Mutations along the contact helix of a minibinder for a sugar-transport protein

The target is the PTS sugar transporter subunit IIA from an unclassified Paenibacillus, and the sequence used may be one domain of it. Proteins of this family pass phosphoryl groups along a chain that drives sugar uptake in bacteria.

Target sequence: MDSELVFLRQNFTTKEEVISFLGQKIYAEGLIRSTEGFIGLVLEREQAAPTAYGNLVAIPHPIIPQSNQTVWAVCTLQQPIDWGDKPVQFICLLSIERNGKEPPAKMYKHLMELVDNSDIIQQILKCETYEEFSRIIVKYKLY

The binding site combines helices and loops. The helices contribute Leu41, Glu44, Arg45, Ala48, Tyr108, Met112, Glu113, Val115 and Asp116, and the loops contribute Ala49, Tyr53, Ile59, His61, Ile63 and Ile64. The site is therefore a greasy, partly aromatic surface with acidic residues on it and one notable basic residue, Arg45.

The binder is a minibinder of 64 residues.

Starting sequence: NVSVEIEFRIIPRPDGTRELNQYADVDGREFRPPPVISRSPKLLKFHMDDFIAFVLRVAREAAQ

In the starting design, a single binder helix made the contacts. Near its beginning, Lys42 formed a salt bridge with target Asp116 and a hydrogen bond to the backbone of Tyr53, while Leu43 lay against Tyr108 and Met112. In the middle, Phe46 touched Tyr53, His61, Tyr108 and Met112, Asp49 hydrogen-bonded to Tyr53, and Asp50 formed a salt bridge with Arg45. Further along, Arg57 and Arg60 both paired with Glu44. No binder in this document was made or tested in a laboratory: the structures are computed, and the effects on binding are predictions. Each mutant below was compared with the reference, meaning the best design up to that point.

The first mutant was Leu43Ala + Asp49Ala + Phe54Tyr, all on the contact helix. Owing to Leu43Ala + Asp49Ala + Phe54Tyr, the complex was predicted to weaken greatly, and the reference was kept. Leu43 had covered Tyr108 and Met112, Asp49 had touched Ala49 and hydrogen-bonded to Tyr53, and Phe54 had only grazed Ile63. The model gave no reliable placement for the mutant, so its new contacts cannot be read. Loss of nonpolar bulk at 43 and of a polar group at 49 may have contributed.

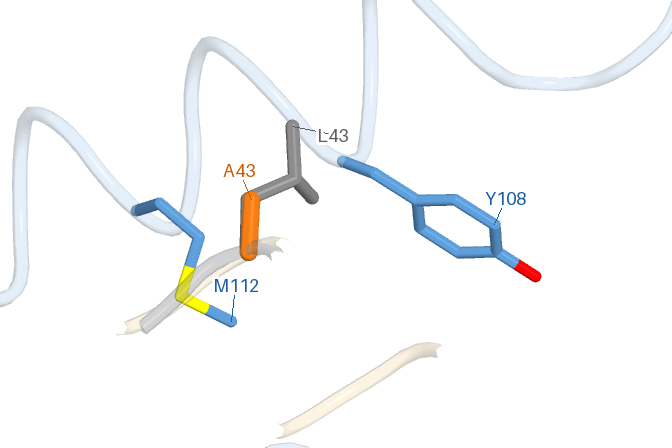
Leu43Ala laid onto the pose of the earlier design, with the old side chain in gray, the new one in orange and target residues Tyr108 and Met112 in blue. The close-ups each come from a single predicted structure, whose polar contacts are dashed; the text goes by what most predictions agree on, which may be fewer bonds.

The second mutant was Asp49Gly + Phe54Trp + Arg57Glu, again on the helix. What Asp49Gly + Phe54Trp + Arg57Glu did to predicted binding was weaken it, and the reference was kept. Gly49 lost the hydrogen bond to Tyr53 and kept only slight contact with the target. Trp54 grazed Ile63 much as Phe54 had. Arg57 had paired with Glu44 and covered Ile63 and Ile64, whereas Glu57 sat near Glu44 with the same negative charge. That repulsion is a likely contributor, though the mutations were not separated.

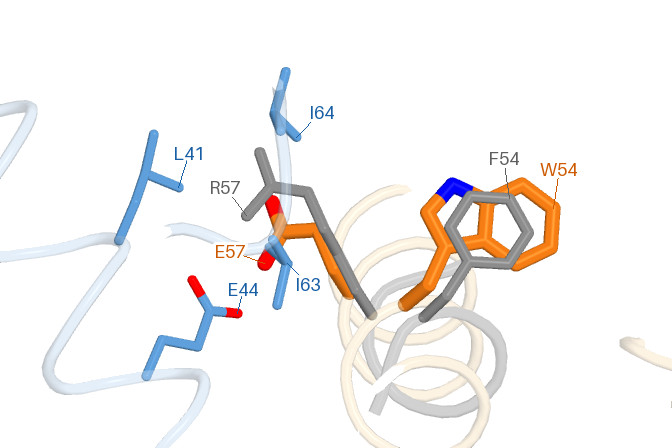
Arg57Glu and Phe54Trp, shown with target residues Leu41, Glu44, Ile63 and Ile64.

The third mutant was Thr17Ser + Pro34Lys + Phe46Met, placed in a strand, a loop and the contact helix. It was Thr17Ser + Pro34Lys + Phe46Met whose consequences for binding were computed here: predicted binding improved, and the mutant became the new reference with all three mutations. Positions 17 and 34 had no steady contact with the target before or after. Met46 touched the same four residues as Phe46, namely Tyr53, His61, Tyr108 and Met112, and Lys42 now also lay against Tyr53. The contacts do not show which mutation helped.

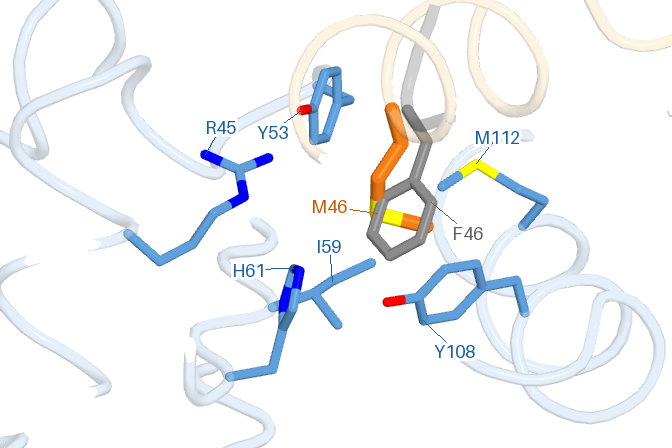
Phe46Met, shown with target residues Arg45, Tyr53, Ile59, His61, Tyr108 and Met112.

The fourth mutant was Lys42Ala + Phe51Leu + Arg57Glu, all on the helix. Lys42Ala + Phe51Leu + Arg57Glu appeared to impair predicted binding to the target severely, and the reference was kept. Ala42 still touched Tyr53 but lost the salt bridge with Asp116, the hydrogen bond to the Tyr53 backbone and the contact with Val115. Position 51 had no steady contact either way. Glu57 kept its contact with Ile63 but again faced the like charge of Glu44. Two favorable charge pairings were thus lost together, which probably mattered.

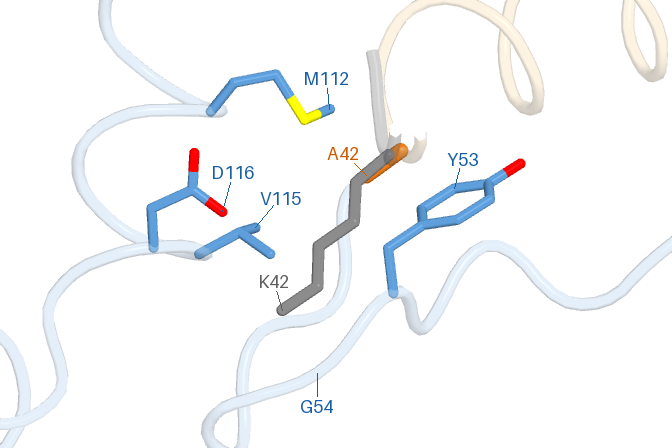
Lys42Ala, shown with target residues Tyr53, Gly54, Met112, Val115 and Asp116.

The fifth mutant was Lys45Phe + Arg57Lys + Arg60Tyr, on the same helix. Under Lys45Phe + Arg57Lys + Arg60Tyr, the predicted affinity of the binder moved sharply downward, and the reference was kept. Lys45 had rested on Tyr53, and both arginines had paired with Glu44. Lys57 preserved the positive charge, while Tyr60 removed one. With no dependable pose for the mutant, the contacts do not reveal which change was responsible.

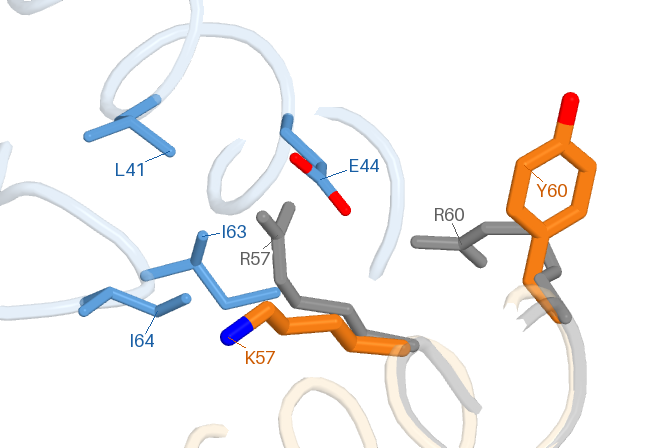
Arg57Lys and Arg60Tyr laid onto the pose of the earlier design, shown with target residues Leu41, Glu44, Ile63 and Ile64.

The sixth mutant was Ser40Glu + Met46Phe + His47Tyr, in the loop before the helix and on the helix itself. The effect of Ser40Glu + Met46Phe + His47Tyr on predicted binding was strongly detrimental, and the reference was kept. Ser40 had made only slight contact with Met112 and Asp116, Met46 had covered its four-residue patch, and His47 had lain against Tyr108. The model again found no trustworthy arrangement. An acidic side chain at 40, close to acidic Asp116, is one plausible source of trouble.

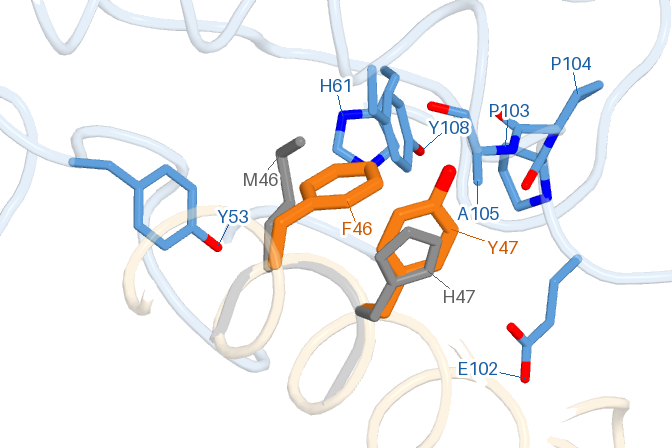
Met46Phe and His47Tyr laid onto the pose of the earlier design, shown with target residues Tyr53, His61, Glu102, Pro103, Pro104, Ala105 and Tyr108.

The seventh mutant was Asp49Ala + Asp50Asn + Arg57Asn, along the helix. Owing to Asp49Ala + Asp50Asn + Arg57Asn, the complex was predicted to weaken greatly, and the reference was kept. Asp49 had hydrogen-bonded to Tyr53, Asp50 had paired with Arg45 and hydrogen-bonded to His61, and Arg57 had paired with Glu44. All three new side chains are uncharged, so the loss of both salt bridges is a reasonable explanation, although the mutant had no confident pose to confirm it.

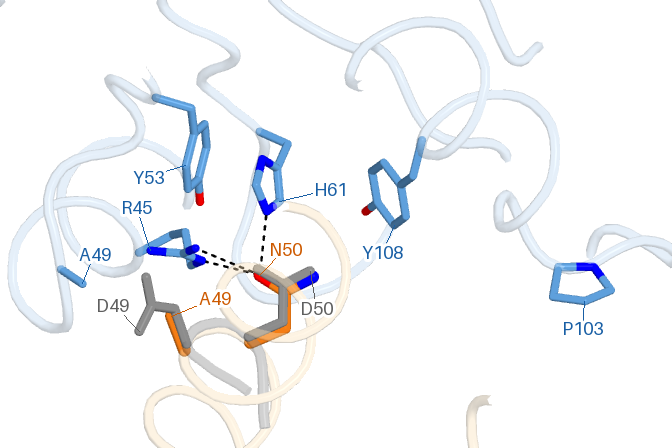
Asp50Asn and Asp49Ala, shown with target residues Arg45, Ala49, Tyr53, His61, Pro103 and Tyr108.

The eighth mutant was Lys34Pro + Ser40Leu + Met46Phe, in two loop positions and one helix position. What Lys34Pro + Ser40Leu + Met46Phe did to predicted binding was weaken it greatly, and the reference was kept. Position 34 stayed clear of the target. Leu40 gained contact with Met112 and Glu113, and Phe46 touched the same residues as Met46. The listed contacts were therefore no poorer than before, and they do not explain the result.

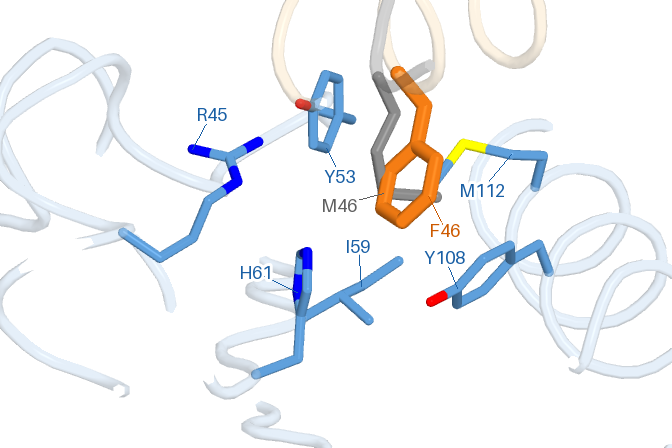
Met46Phe, shown with target residues Arg45, Tyr53, Ile59, His61, Tyr108 and Met112.

The ninth mutant was Lys42Met + Lys45Gln + Arg60Tyr, all on the helix. It was Lys42Met + Lys45Gln + Arg60Tyr whose consequences for binding were computed here: predicted binding worsened markedly, and the reference was kept. Met42 still covered Tyr53 and Val115 but could not replace the salt bridge with Asp116 or the hydrogen bond to the Tyr53 backbone. Gln45 kept its contact with Tyr53, while Tyr60 lost the pairing with Glu44. The removal of positive charge facing an acidic surface is the likeliest reason.

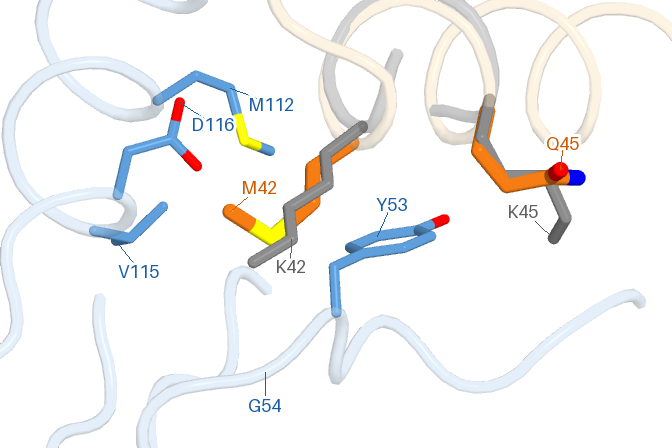
Lys42Met and Lys45Gln, shown with target residues Tyr53, Gly54, Met112, Val115 and Asp116.

The tenth mutant was Leu43Tyr + Lys45Asn + Arg57Phe, on the helix. Leu43Tyr + Lys45Asn + Arg57Phe appeared to impair predicted binding to the target severely, and the reference was kept. Tyr43 held on to Tyr108 and Met112 and added Lys109, but Asn45 lost Tyr53. Phe57 touched Glu44 and Ile63 without the salt bridge. Elsewhere, Phe54 gained Ile64, His47 lost Tyr108, and Asp49 lost its hydrogen bond to Tyr53. An uncharged ring at 57 cannot pair with Glu44, which may be part of the cause.

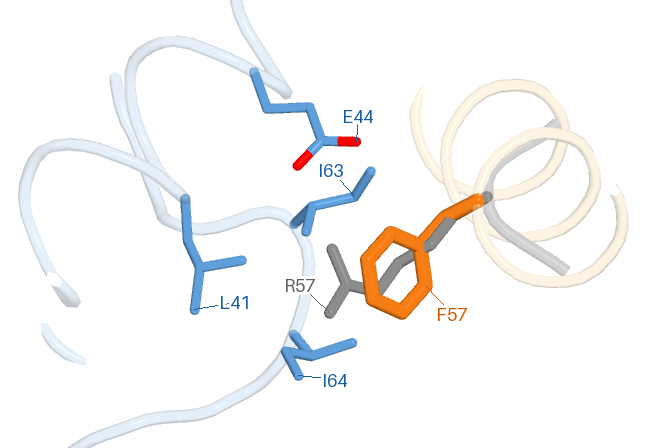
Arg57Phe, shown with target residues Leu41, Glu44, Ile63 and Ile64.

The eleventh mutant was Ser40Arg + Phe54Leu + Val58Ala, in the loop before the helix and on the helix. Under Ser40Arg + Phe54Leu + Val58Ala, the predicted affinity of the binder moved upward, and the mutant became the new reference with all three mutations. Arg40 formed salt bridges with Glu113 and Asp116 and lay against Met112 and Glu113, where Ser40 had done little. Leu54 made fuller contact with Ile63 than Phe54 had. Position 58 had no steady contact before or after. Opposite charges at 40 probably helped, but the three changes were not tested apart.

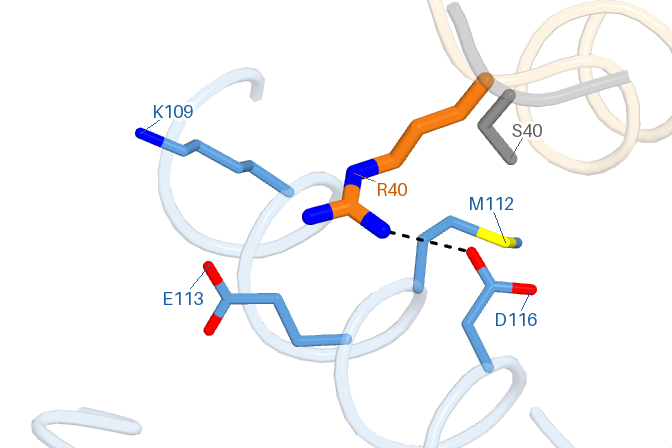
Ser40Arg, shown with target residues Lys109, Met112, Glu113 and Asp116.

The twelfth mutant was His47Pro + Leu54Thr + Arg57Tyr, on the helix. The effect of His47Pro + Leu54Thr + Arg57Tyr on predicted binding was strongly detrimental, and the reference was kept. Pro47 still touched Tyr108, and Tyr57 still covered Glu44, Ile63 and Ile64, but the salt bridge was gone and Thr54 only brushed Ile63. Ser38 gained Met112 and Met46 gained Leu111, while Arg40 lost Met112 and Lys42 lost both Val115 and its hydrogen bond to the Tyr53 backbone. Proline suits the interior of a helix poorly, which may account for some of this wider shift.

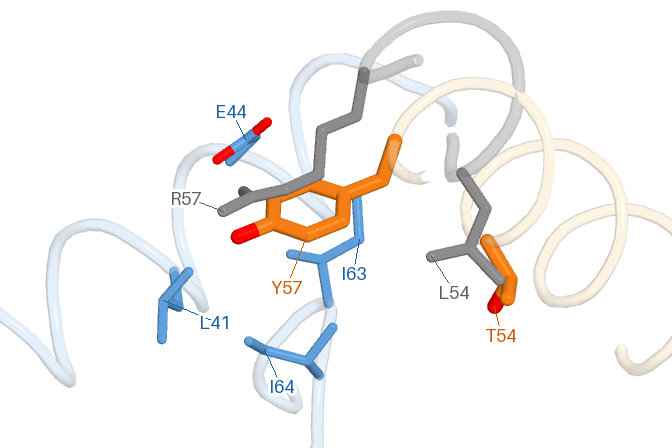
Arg57Tyr and Leu54Thr, shown with target residues Leu41, Glu44, Ile63 and Ile64.

The thirteenth mutant was Arg18Val + Glu19Gln + Arg40Asn, two strand positions and the loop position before the helix. Owing to Arg18Val + Glu19Gln + Arg40Asn, the complex was predicted to stay about as strong as before, and the reference was kept. Positions 18 and 19 had no steady contact with the target in either design. Asn40 replaced the two salt bridges of Arg40 with a hydrogen bond to Asp116, and Lys42 lost its hydrogen bond to the Tyr53 backbone. The contacts do not explain why these losses cost so little.

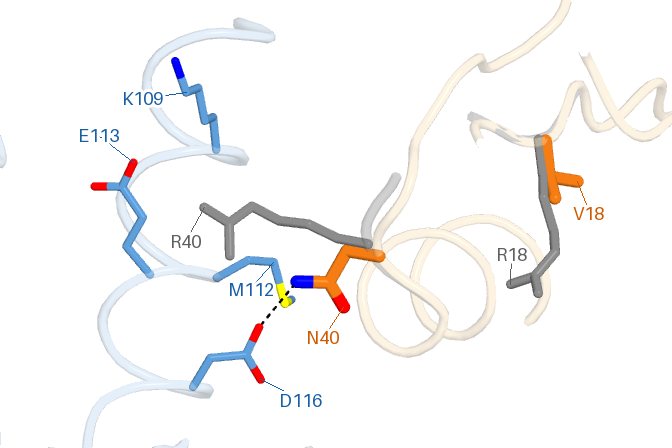
Arg40Asn and Arg18Val, shown with target residues Lys109, Met112, Glu113 and Asp116.

The fourteenth mutant was Lys42Ser + Lys45Tyr + Arg60Lys, on the helix. What Lys42Ser + Lys45Tyr + Arg60Lys did to predicted binding was weaken it greatly, and the reference was kept. Ser42 made only slight contact with Tyr53, Met112 and Val115, and the salt bridge with Asp116 disappeared. Tyr45 still touched Tyr53. Lys60 kept its positive charge yet no longer reached Glu44 steadily. The short, uncharged serine at 42 is a likely contributor.

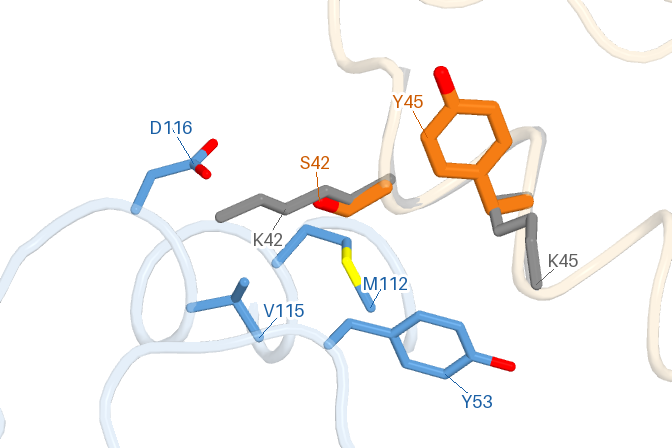
Lys42Ser and Lys45Tyr, shown with target residues Tyr53, Met112, Val115 and Asp116.

The fifteenth mutant was Lys42Phe + Met46Val + Asp50Trp, on the helix. It was Lys42Phe + Met46Val + Asp50Trp whose consequences for binding were computed here: predicted binding worsened markedly, and the reference was kept. Phe42 covered Tyr53 and Val115 but lost its polar links. Val46 kept Tyr53 and Tyr108, gained Ile59, and lost His61 and Met112. Trp50 touched Arg45, His61, Ile96, Pro103 and Tyr108 and hydrogen-bonded to the Ile63 backbone, but it gave up the salt bridge with Arg45. Added contact evidently did not make up for the lost charge pairs.

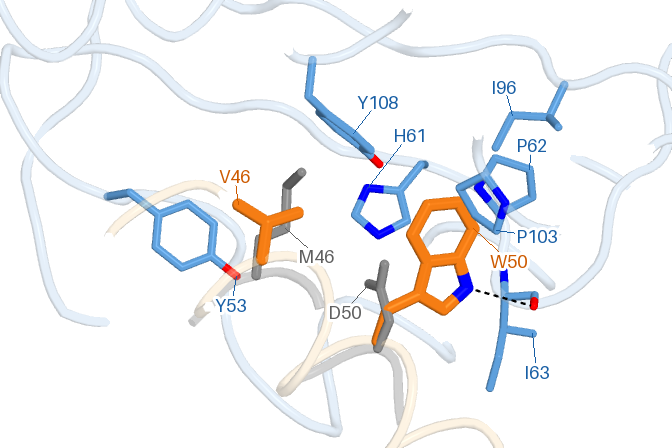
Asp50Trp and Met46Val, shown with target residues Tyr53, His61, Pro62, Ile63, Ile96, Pro103 and Tyr108.

The sixteenth mutant was Leu43Met + Met46Phe + Asp49Glu, on the helix. Leu43Met + Met46Phe + Asp49Glu appeared to impair predicted binding to the target severely, and the reference was kept. Met43 kept Tyr108 and Met112 and added Lys109, and Phe46 touched the same four residues as Met46. Glu49 kept its contacts with Ala49 and Tyr53 and added a salt bridge with Arg45. Lys45, however, left Tyr53 and came near target Lys86, which has the same charge. That repulsion may have contributed, but the contacts do not fully explain so large a loss.

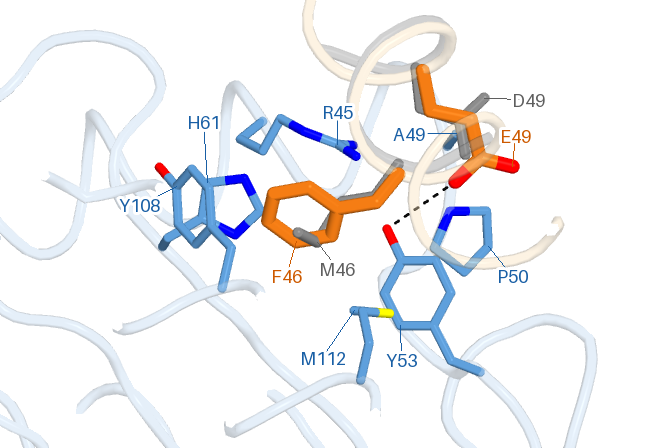
Met46Phe and Asp49Glu, shown with target residues Arg45, Ala49, Pro50, Tyr53, His61, Tyr108 and Met112.

The seventeenth mutant was Lys42Glu + Leu43Ala + Leu54Phe, on the helix. Under Lys42Glu + Leu43Ala + Leu54Phe, the predicted affinity of the binder moved sharply downward, and the reference was kept. Glu42 faced Asp116 with a like charge in place of the former salt bridge. Ala43 kept Met112 but lost Tyr108, and Phe54 only brushed Ile63. Met46 exchanged His61 for Ile59. Charge reversal at 42 is the plainest likely cause, though the smaller side chain at 43 may have added to it.

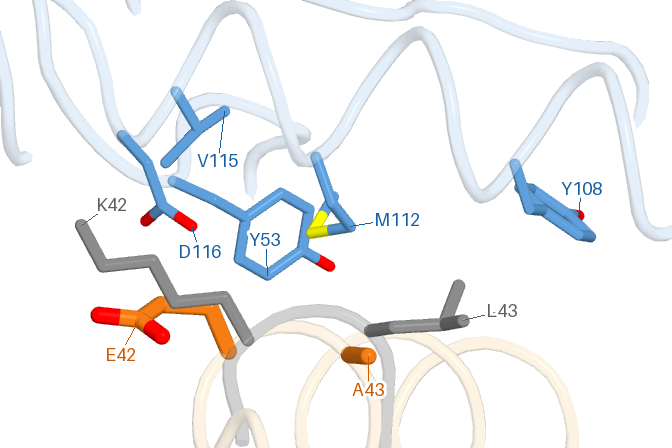
Lys42Glu and Leu43Ala, shown with target residues Tyr53, Tyr108, Met112, Val115 and Asp116.

The best design overall was therefore the reference set by the eleventh mutant. It carried Thr17Ser, Pro34Lys, Ser40Arg, Phe46Met, Phe54Leu and Val58Ala, and was predicted to bind far better than the starting design.

Final sequence: NVSVEIEFRIIPRPDGSRELNQYADVDGREFRPKPVISRRPKLLKMHMDDFIALVLRAAREAAQ

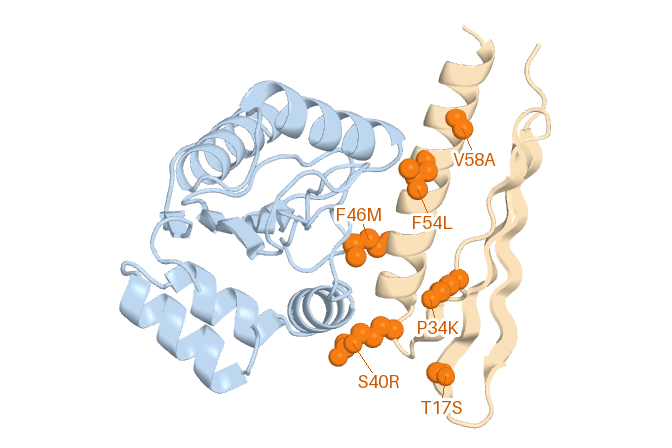
The whole final complex, with the target in pale blue, the binder in pale orange and the side chains that differ from the start as orange spheres.

What this target wants from a binder, as far as the predictions show, is a helix that matches its acidic and greasy patches together. They favor lysine at 42, which both pairs with Asp116 and covers Tyr53 and Val115; alanine, methionine, serine, phenylalanine and glutamate there all came in much weaker mutants. They favor arginine at 57 and 60, facing Glu44, and aspartate at 49 and 50, facing Tyr53, Arg45 and His61. Nonpolar side chains suit the other contacts: leucine at 43 against Tyr108 and Met112, methionine at 46 across the central patch, and leucine at 54 against Ile63. Lysine at 45 and histidine at 47 are also best left alone. At 40, arginine came with a gain, but asparagine did about as well, so a salt bridge there seems helpful rather than essential. The things to avoid are acidic side chains near Glu44 or Asp116, and large or greasy replacements that add contact at the price of a charge pair. Because every mutant combined three mutations, these preferences are patterns across mutants, not measured contributions of single residues.